Target, a polymerase beta nucleotidyltransferase domain-containing protein from the Parcubacteria group (possibly a single domain of it): MKNDFQKLLDKFRRLSLPVRQYAIYGSGPLAARGIREAKDLDVIVTDNLYQKLKEEYPRDSKKERIKIGEIEIYPSWAWEPKINGLEGVIKRAEVINGLRFIRLDDLLECKRKMGRPKDFEDIRLIRDYLQNQNLGKLRKISY

Starting binder, a nanobody of 112 residues: EVQLVESGGGLVQAGGSLRLSCVASGIITDDNILAWYRQPPGNERDWVATIYGDRLYYADSVKGRFTVSRDNAKNTLYLQMNSLEPEDTATYYCWDVDRGIWGQGTLVTVSS

Here is the predicted structure of the unmutated complex.
């Protein structure tokens, strides 16, 4: 049985975005790892891809994003975290289940710069997740 | 490694005040994100307050009653708690958000 996040990912896969021109960010990387749920899917794309998508989805295009249902697609100039350049963040993206997600360390910096209480709570959850993974790796090595 | 040690907890009557301290063994600066959490008996840890530079954030349940502050020269985070209510009874923890470390906690009990 697919949960709501898996349904969002399936919808996103059908957009067939070029592999090296997007990264899922926001709450998506947390949901992909089971850290917490996500109700929408925030995606950053290269400006070239953004222009092509505006032509393909003109009715879904807003001033600062393209919104297709719960999927929100952002270009570099409207991406609020503005860390280390969007294209570098996309290039470093991690592959989870065939989709590309912003790296957790880049996401931590995004949330630090946004600086809202919900962002600090997400930082706590990510750091707890990373700490538990390191403990799991140490235990596995000890066997 | 950096450690955080909370102090100042205790038993207080409703309407009273307490000031909690969290001393870090490492250097803290305005660039550090520091927070207070609390864990009521039998419940999960709840966010209370965060300080980051000159920005202060509070949970709705404590807004107007609690004040977070820091003294970088003493590597210390504070939580001034006024107008305490029995629902404020909890173990209070400080959390260094950037380093990902918790203190051991200090118990606050508010009697009616």
């Amino acid at each position: 049985m697919k949960n709501d996040f898996q349904k969002l990912l399936d919808k996103f896969r059908r957009l067939s975005l070029p592999v090296r021109q997007y990264a899922i960010y926001g709450s998506g990387p947390l949901a992909a790892r089971g850290i917490r749920e996500a109700k929408d899917l925030d995606v950053i794309v290269t400006d070239n891809l953004y222009q092509k998508l505006k032509e393909e989805y003109p009715r879904d295009s807003k001033k600062e994003r393209i919104k297709i249902g719960e999927i929100e697609i952002y270009p570099s100039w409207a991406w609020e975290p503005k860390i280390n350049g969007l294209e570098g963040v996309i290039k470093r993206a991690e592959v989870i289940n065939g989709l590309r997600f912003i790296r957790l360390d880049d996401l931590l910096e995004c949330k630090r710069k946004m600086g809202r209480p919900k962002d600090f709570e997400d930082i706590r959850l990510i750091r707890d997740y990373l700490q538990n993974q390191n403990l799991g790796k140490l235990r596995k090595i000890s066997y | 490694e950096v450690q955080l040690v909370e102090s100042g907890g205790g038993l207080v009557q409703a309407g009273g005040s307490l000031r909690l301290s969290c001393v870090a063994s490492g250097i803290i600066t305005d660039d550090n994100i520091l927070a207070w959490y609390r864990q009521p008996p039998g419940n999960e840890r709840d966010w209370v307050a965060t300080i980051y530079g000159d920005r202060l954030y509070y949970a709705d349940s404590v807004k107007g009653r609690f004040t977070v502050s820091r003294d970088n020269a003493k590597n210390t985070l504070y939580l001034q708690m006024n107008s305490l209510e029995p629902e404020d009874t909890a173990t209070y923890y400080c959390w260094d958000v950037d380093r990902g470390i918790w203190g051991q906690g200090t118990l606050v009990t508010v009697s009616s």

The site ran from R112 to R127 of the target and was helical apart from a short loop at G115 and R116. It combined the nonpolar side chains of P117, F120 and I123 with several arginines and the acidic E121. Residues are numbered sequentially along each chain, not by an antibody scheme. All structures and binding effects here were computed, and only experiments could confirm them.

In the starting design, binder residues I33, T50, Y52 and Y57 surrounded target F120, while W47 and Y57 lay against target P117. Binder D31 and D98 formed salt bridges with target R112, and V97 touched target I123. Binder Y37, W95 and W102 rested against target R124, with Y37 also hydrogen bonding to target E121. This design was the first reference, meaning the best design so far, on which each variant was built and against which it was compared. Every swap was in the binder.

## Variant 1

With I33→K, T50→I and R99→L together, the nanobody was predicted to bind much worse. In the reference, I33 in CDR1 lay against target R112 and F120, T50 in CDR2 touched F120, and R99 in CDR3 only grazed target R127. The variant could not be placed reliably on the target, so its contacts were unknown. A lysine beside R112 may have brought charge repulsion, but the three swaps could not be separated.

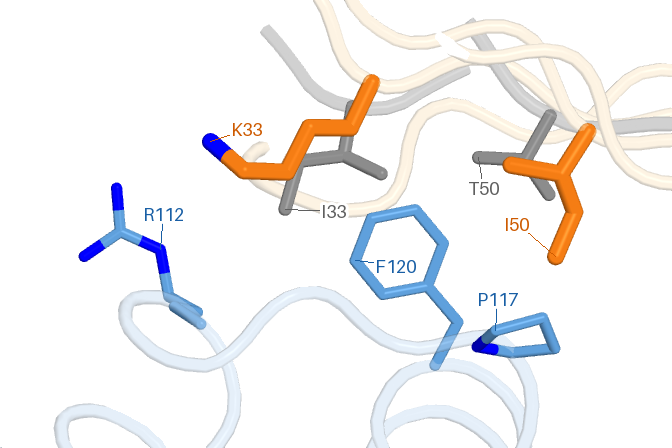
I33→K and T50→I near target R112, P117 and F120, with old side chains in gray, new ones in orange and target residues in blue. Each close-up shows one of several predicted models, with close polar atoms joined by dashes; the text follows the consensus of the predictions, so the two can differ.

## Variant 2

Predicted affinity fell sharply after Y52→K, Y57→N and R99→H. Both CDR2 tyrosines had touched target F120, and Y57 had also covered target P117 and hydrogen bonded to the backbone of target G115. No dependable model of the new complex emerged. Trading two aromatic rings for polar side chains may have left this nonpolar patch poorly covered, though no single swap could be blamed.

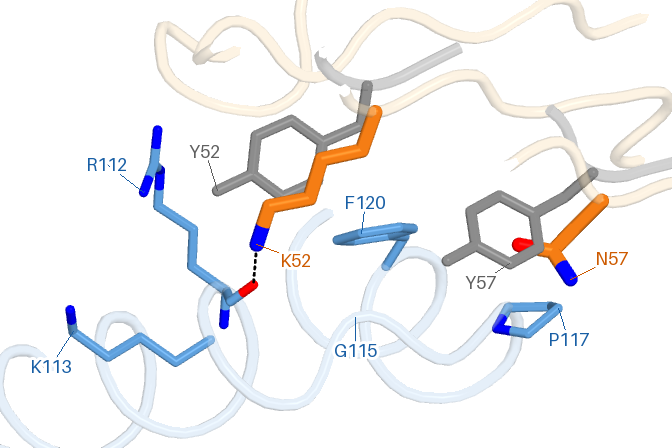
Y57→N and Y52→K beside target R112, K113, G115, P117 and F120.

## Variant 3

The combination of D31→E, I33→Q and R55→Q was expected to make a far weaker binder. D31 in CDR1 had held target R112 through a salt bridge and a backbone hydrogen bond, while R55 in CDR2 had only brushed target M114 and G115. The variant's position on the target was uncertain. Glutamate kept the charge at position 31 but moved it farther out, and glutamine put a polar amide next to target F120. Either might have disturbed the fit.

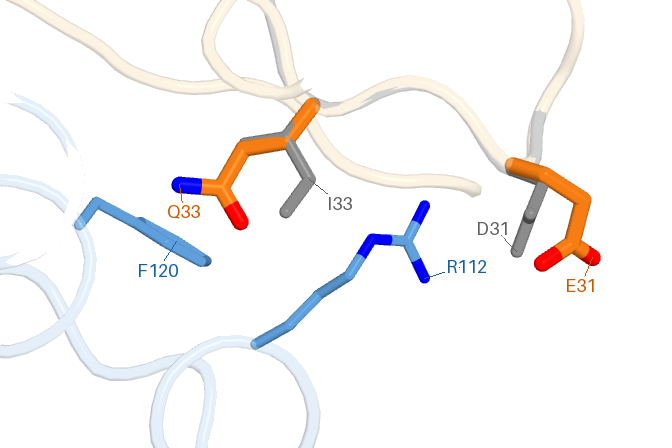
I33→Q and D31→E near target R112 and F120, with the variant overlaid on the reference pose.

## Variant 4

On its own, Y57→F was predicted to diminish binding. Phenylalanine retains the ring that had lain against target P117 and F120, but lacks the tyrosine hydroxyl. Although the model was too uncertain to show new contacts, the simplest inference was that the hydrogen bond to the backbone of target G115 mattered. An exposed loop backbone offers polar groups that a bare ring cannot pair with.

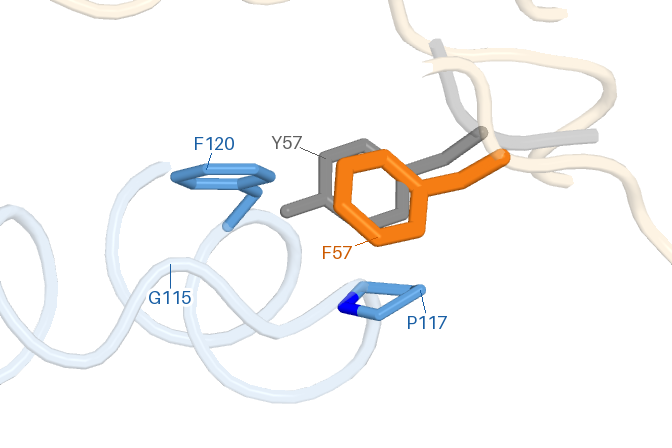
Y57→F next to target G115, P117 and F120.

## Variant 5

The single swap D31→W was predicted to be harmful. It replaced a small acid paired with target R112 by a large neutral ring system, and no trustworthy pose was found. Tryptophan cannot form the salt bridge and needs much more room. This variant alone could not distinguish the effect of charge from that of bulk.

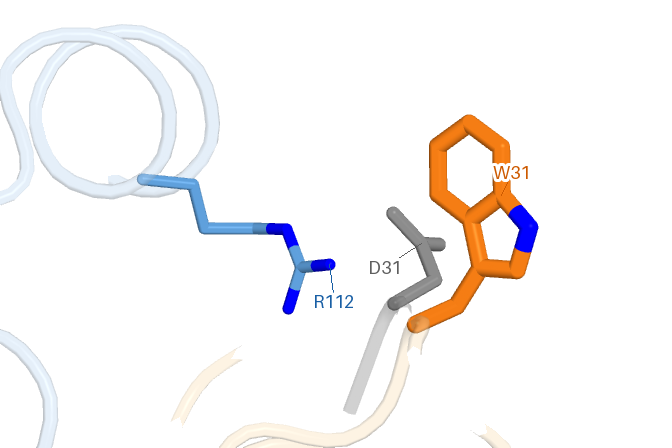
D31→W beside target R112.

## Variant 6

V97→D produced a steep drop in predicted affinity. This CDR3 valine had rested against target I123, with a backbone hydrogen bond to target R127. An acid might seem suited to a site so rich in arginine, but this side chain's immediate neighbor was nonpolar. The complex was not modelled with confidence, and the likely cost was that of pushing a charge, away from water, against I123.

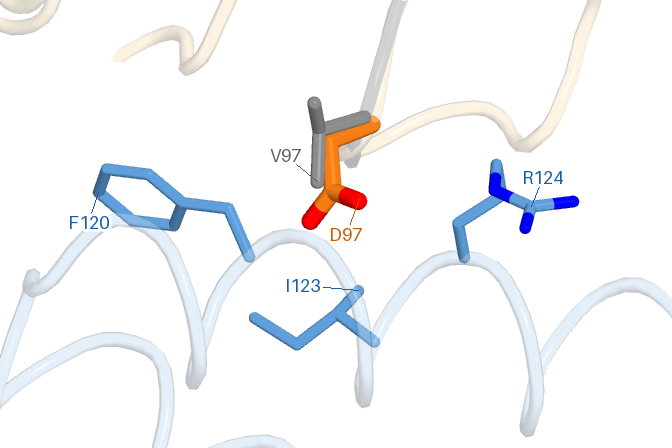
V97→D among target F120, I123 and R124, with the variant superimposed on the reference pose.

## Variant 7

Taken together, D31→L, R55→K and V97→L were predicted to be harmless, though no improvement. L31 kept the backbone hydrogen bond to target R112 without the salt bridge, and K55 made no lasting contact. L97 preserved the valine's contacts with target I123 and R127 and also reached target F120, while binder D98 lost its backbone hydrogen bond to R127.

The extra nonpolar contact may have offset the losses. The D31 salt bridge was evidently dispensable in this setting, which made bulk a plausible part of the trouble with tryptophan. The starting design remained the reference.

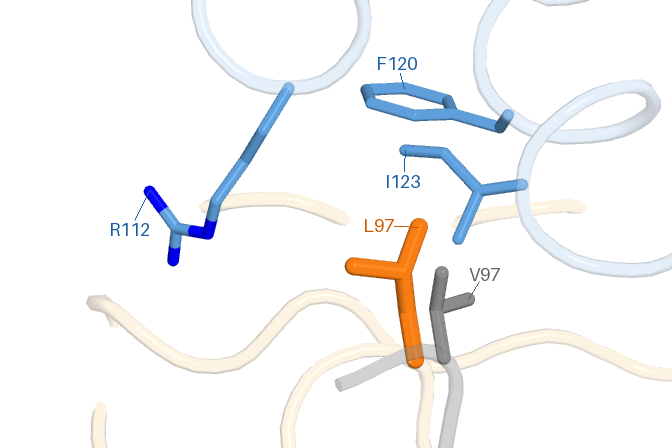
V97→L near target R112, F120 and I123.

## Variant 8

With only R55→N, the design was predicted to bind worse. The arginine had made just glancing contact with target M114 and G115, and the variant gave no reliable pose. The contacts did not explain the result. Lysine had been tolerated in variant 7, so a long, positively charged side chain may have suited this position, although other swaps had accompanied it there.

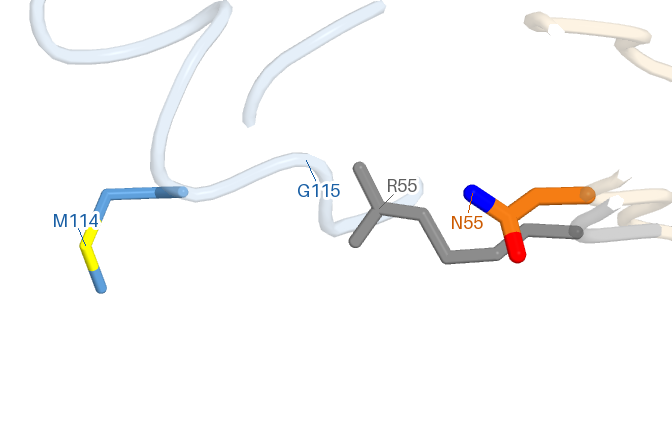
R55→N close to target M114 and G115.

## Variant 9

I33→V was expected to give a much weaker binder. Valine is only one carbon smaller than the isoleucine that had touched target R112 and F120, yet the binding arrangement became uncertain. The contacts offered no clear account of so large an effect. Even a conservative swap could not be assumed safe at this position.

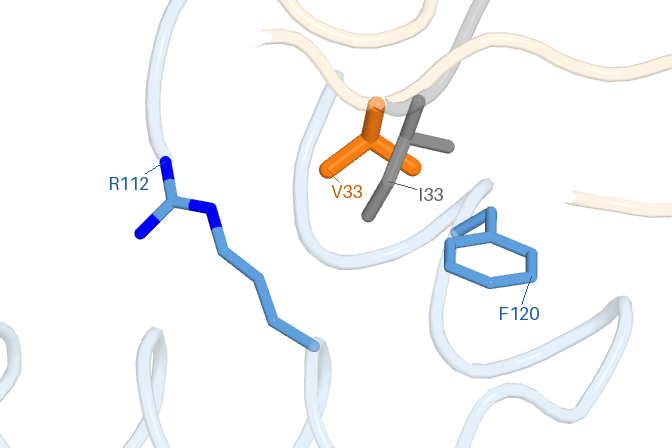
I33→V beside target R112 and F120.

## Variant 10

Predicted affinity fell when T50→R, R55→E and Y57→H were combined. The new contacts could not be established. Arginine put a long, charged side chain where threonine had met target F120, glutamate reversed the charge at position 55, and histidine was probably too short to reproduce the tyrosine's hydrogen bond to target G115. Any of these could have contributed.

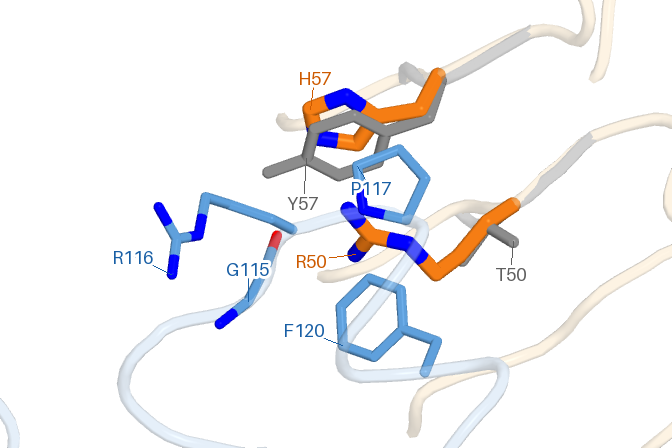
T50→R and Y57→H near target G115, R116, P117 and F120, with the variant overlaid on the reference pose.

## Variant 11

A variant carrying R55→A, Y57→M and R99→Y was predicted to bind far worse. It too lacked a convincing pose. Methionine could offer nonpolar surface to target P117 and F120, but no hydroxyl for target G115, and alanine removed the long basic side chain at position 55. Both fitted the earlier single swaps at these positions, while the part played by Y99 remained unknown.

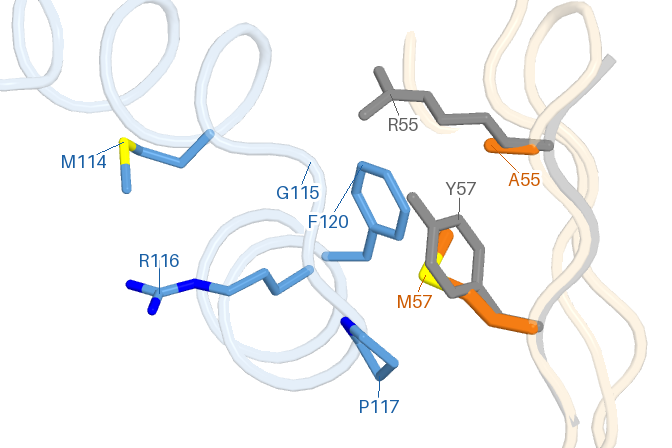
Y57→M and R55→A along target M114, G115, R116, P117 and F120, with the variant laid over the reference pose.

## Variant 12

I33→A, T50→I and Y52→H left predicted affinity about level. A33 still touched target F120 but no longer reached target R112. H52 kept the contact with F120, and I50 now spanned both target P117 and F120. Elsewhere, binder W95 gained contact with target I123 and binder V97 with F120, whereas binder Y57 lost F120 and binder D46 came close to the like-charged target E121.

Broader nonpolar contact at position 50 may have compensated for the smaller residue at 33. Since alanine was tolerated here, lost size alone was an incomplete explanation for the I33→V result. None of these swaps was carried forward.

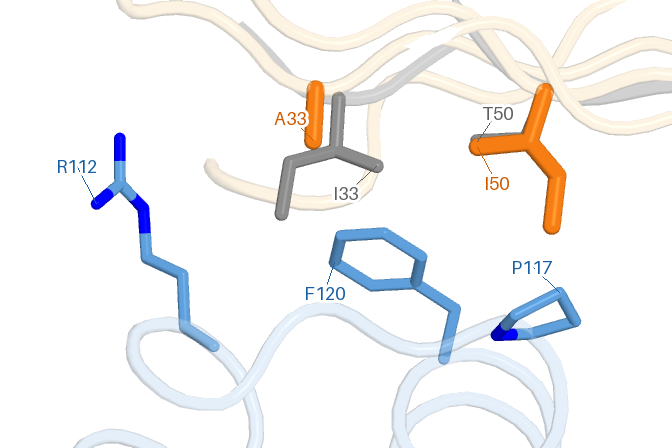
I33→A and T50→I around target R112, P117 and F120.

## Variant 13

The set D31→E, Y52→N and V97→F was predicted to diminish binding greatly. The original residues had contacted target R112, F120 and I123, respectively, and their replacements could not be located with confidence. Leucine had fitted at position 97, so a rigid phenyl ring may have been too bulky there. However, D31→E had also appeared in variant 3, and the cause remained unresolved.

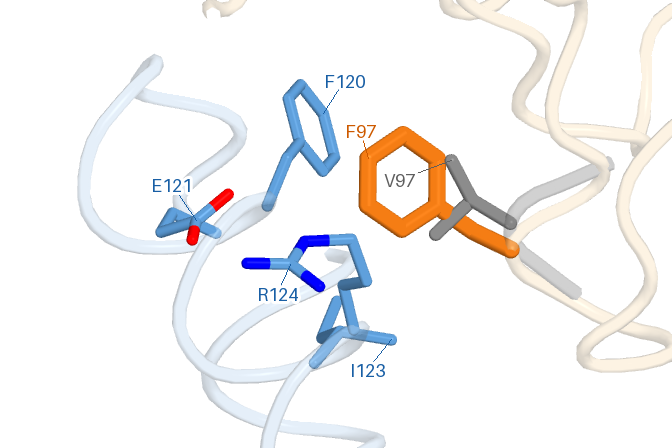
V97→F among target F120, E121, I123 and R124.

## Variant 14

Y52→G, V97→L and G100→N were together predicted to boost binding. Glycine gave up the tyrosine's contact with target F120, but L97 again reached F120 while keeping target I123 and the backbone hydrogen bond to target R127. In CDR3, G100 had only skimmed target R127 and Q131, whereas N100 settled against R127.

The gain came despite the loss of binder D31's salt bridge to target R112, binder Y57's contact with F120 and binder D98's backbone hydrogen bond to R127. Closer CDR3 packing may have outweighed these losses, though no swap was isolated. All three were kept, and this variant became the reference.

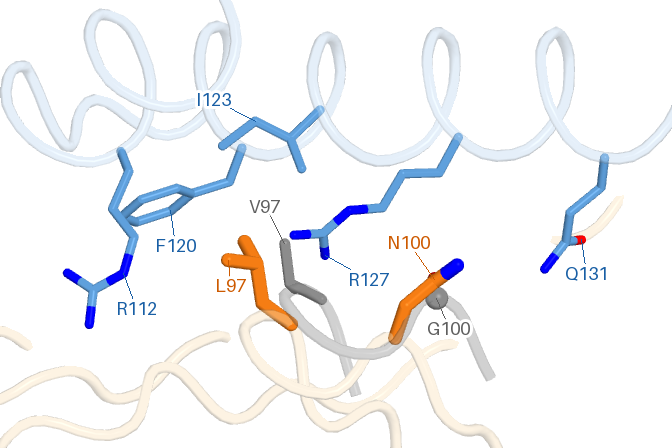
V97→L and G100→N near target R112, F120, I123, R127 and Q131.

## Variant 15

Against the new reference, D31→Y, R55→Y and D98→S were predicted to be very harmful as a group. D31 had retained its backbone hydrogen bond to target R112, R55 had lightly touched target G115, and D98 had supplied the remaining salt bridge to R112. The variant had no credible pose. Removing both acids near R112 was a plausible cause, but a bulky ring at 31 and the loss of the basic residue at 55 also echoed earlier setbacks.

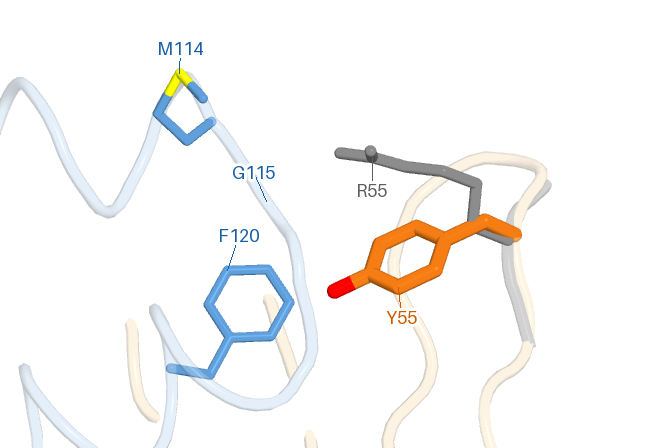
R55→Y near target M114, G115 and F120, with the variant superimposed on the reference pose.

## Variant 16

N100→D alone was expected to yield a far weaker binder. The asparagine had lain against target R127, so an acid of similar shape might have been expected to form a salt bridge. No reliable pose emerged, and the contacts did not explain why. Possibly the charge was costly to shield from water, or it unsettled a CDR3 that already carried D96 and D98.

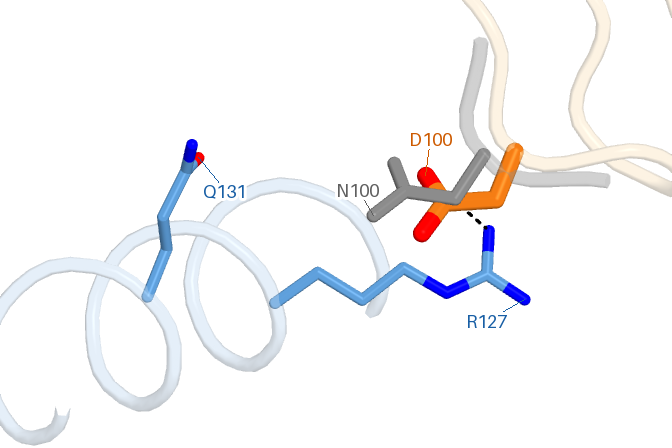
N100→D beside target R127 and Q131.

## Variant 17

With T50→F, predicted affinity rose markedly. Threonine had touched only target F120, whereas phenylalanine lay against both P117 and F120. Binder R55 also gained a hydrogen bond to the backbone of target K113 and a contact with F120.

As the only swap, T50→F accounted for the gain, probably because a broad, flat ring suits the proline and phenylalanine surfaces. Isoleucine had reached the same pair in variant 12. The earlier Y52→G may have made room for the ring, but F50 was never tried alongside Y52. The swap was kept.

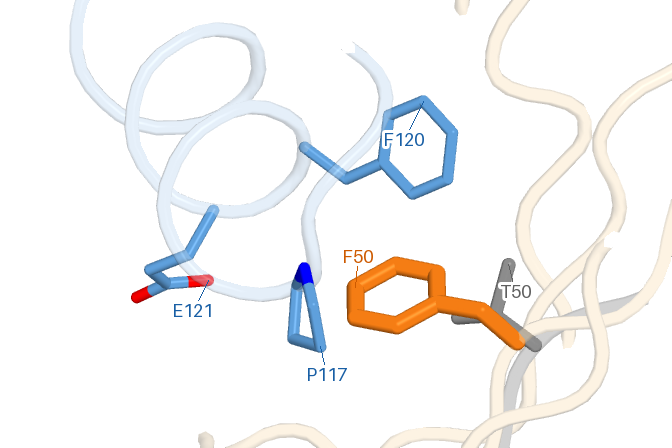
T50→F next to target P117, F120 and E121.

## The final design

Variant 17 was the best design overall, carrying T50→F, Y52→G, V97→L and G100→N. It was predicted to bind far better than the starting nanobody, and its interface was modelled with confidence.

Final sequence: EVQLVESGGGLVQAGGSLRLSCVASGIITDDNILAWYRQPPGNERDWVAFIGGDRLYYADSVKGRFTVSRDNAKNTLYLQMNSLEPEDTATYYCWDLDRNIWGQGTLVTVSS

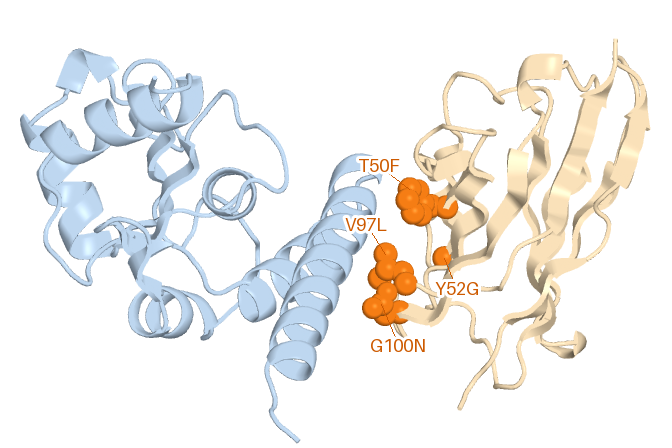
The whole final complex, with the target in pale blue, the binder in pale orange and the side chains that differ from the start as orange spheres.

## What this target wants from a binder

The predictions favored close nonpolar coverage of target P117, F120 and I123. The clearest gain came from an aromatic ring at binder position 50, on a background with glycine at 52. Leucine at 97 bridged F120 and I123, and isoleucine at 33 met R112 and F120. Binder W47 against target P117, and Y37, W95 and W102 around target R124, completed the surface, although these were never varied.

Around that core, the predictions favored specific polar partners: tyrosine at binder 57 for the backbone of target G115, arginine at 55 for the backbones of K113 and G115 despite the nearby positive R112, and neutral asparagine at 100 against R127. Binder D98 kept its salt bridge to target R112, though its contribution was not tested alone, while D31 ended with only a backbone hydrogen bond.

The swaps to avoid, each predicted to weaken binding on its own, were valine at 33, tryptophan at 31, asparagine at 55, phenylalanine at 57, and aspartate at 97 or 100. Although the site was rich in arginine, neither added acid helped, and the predictions instead rewarded a better fit around target F120.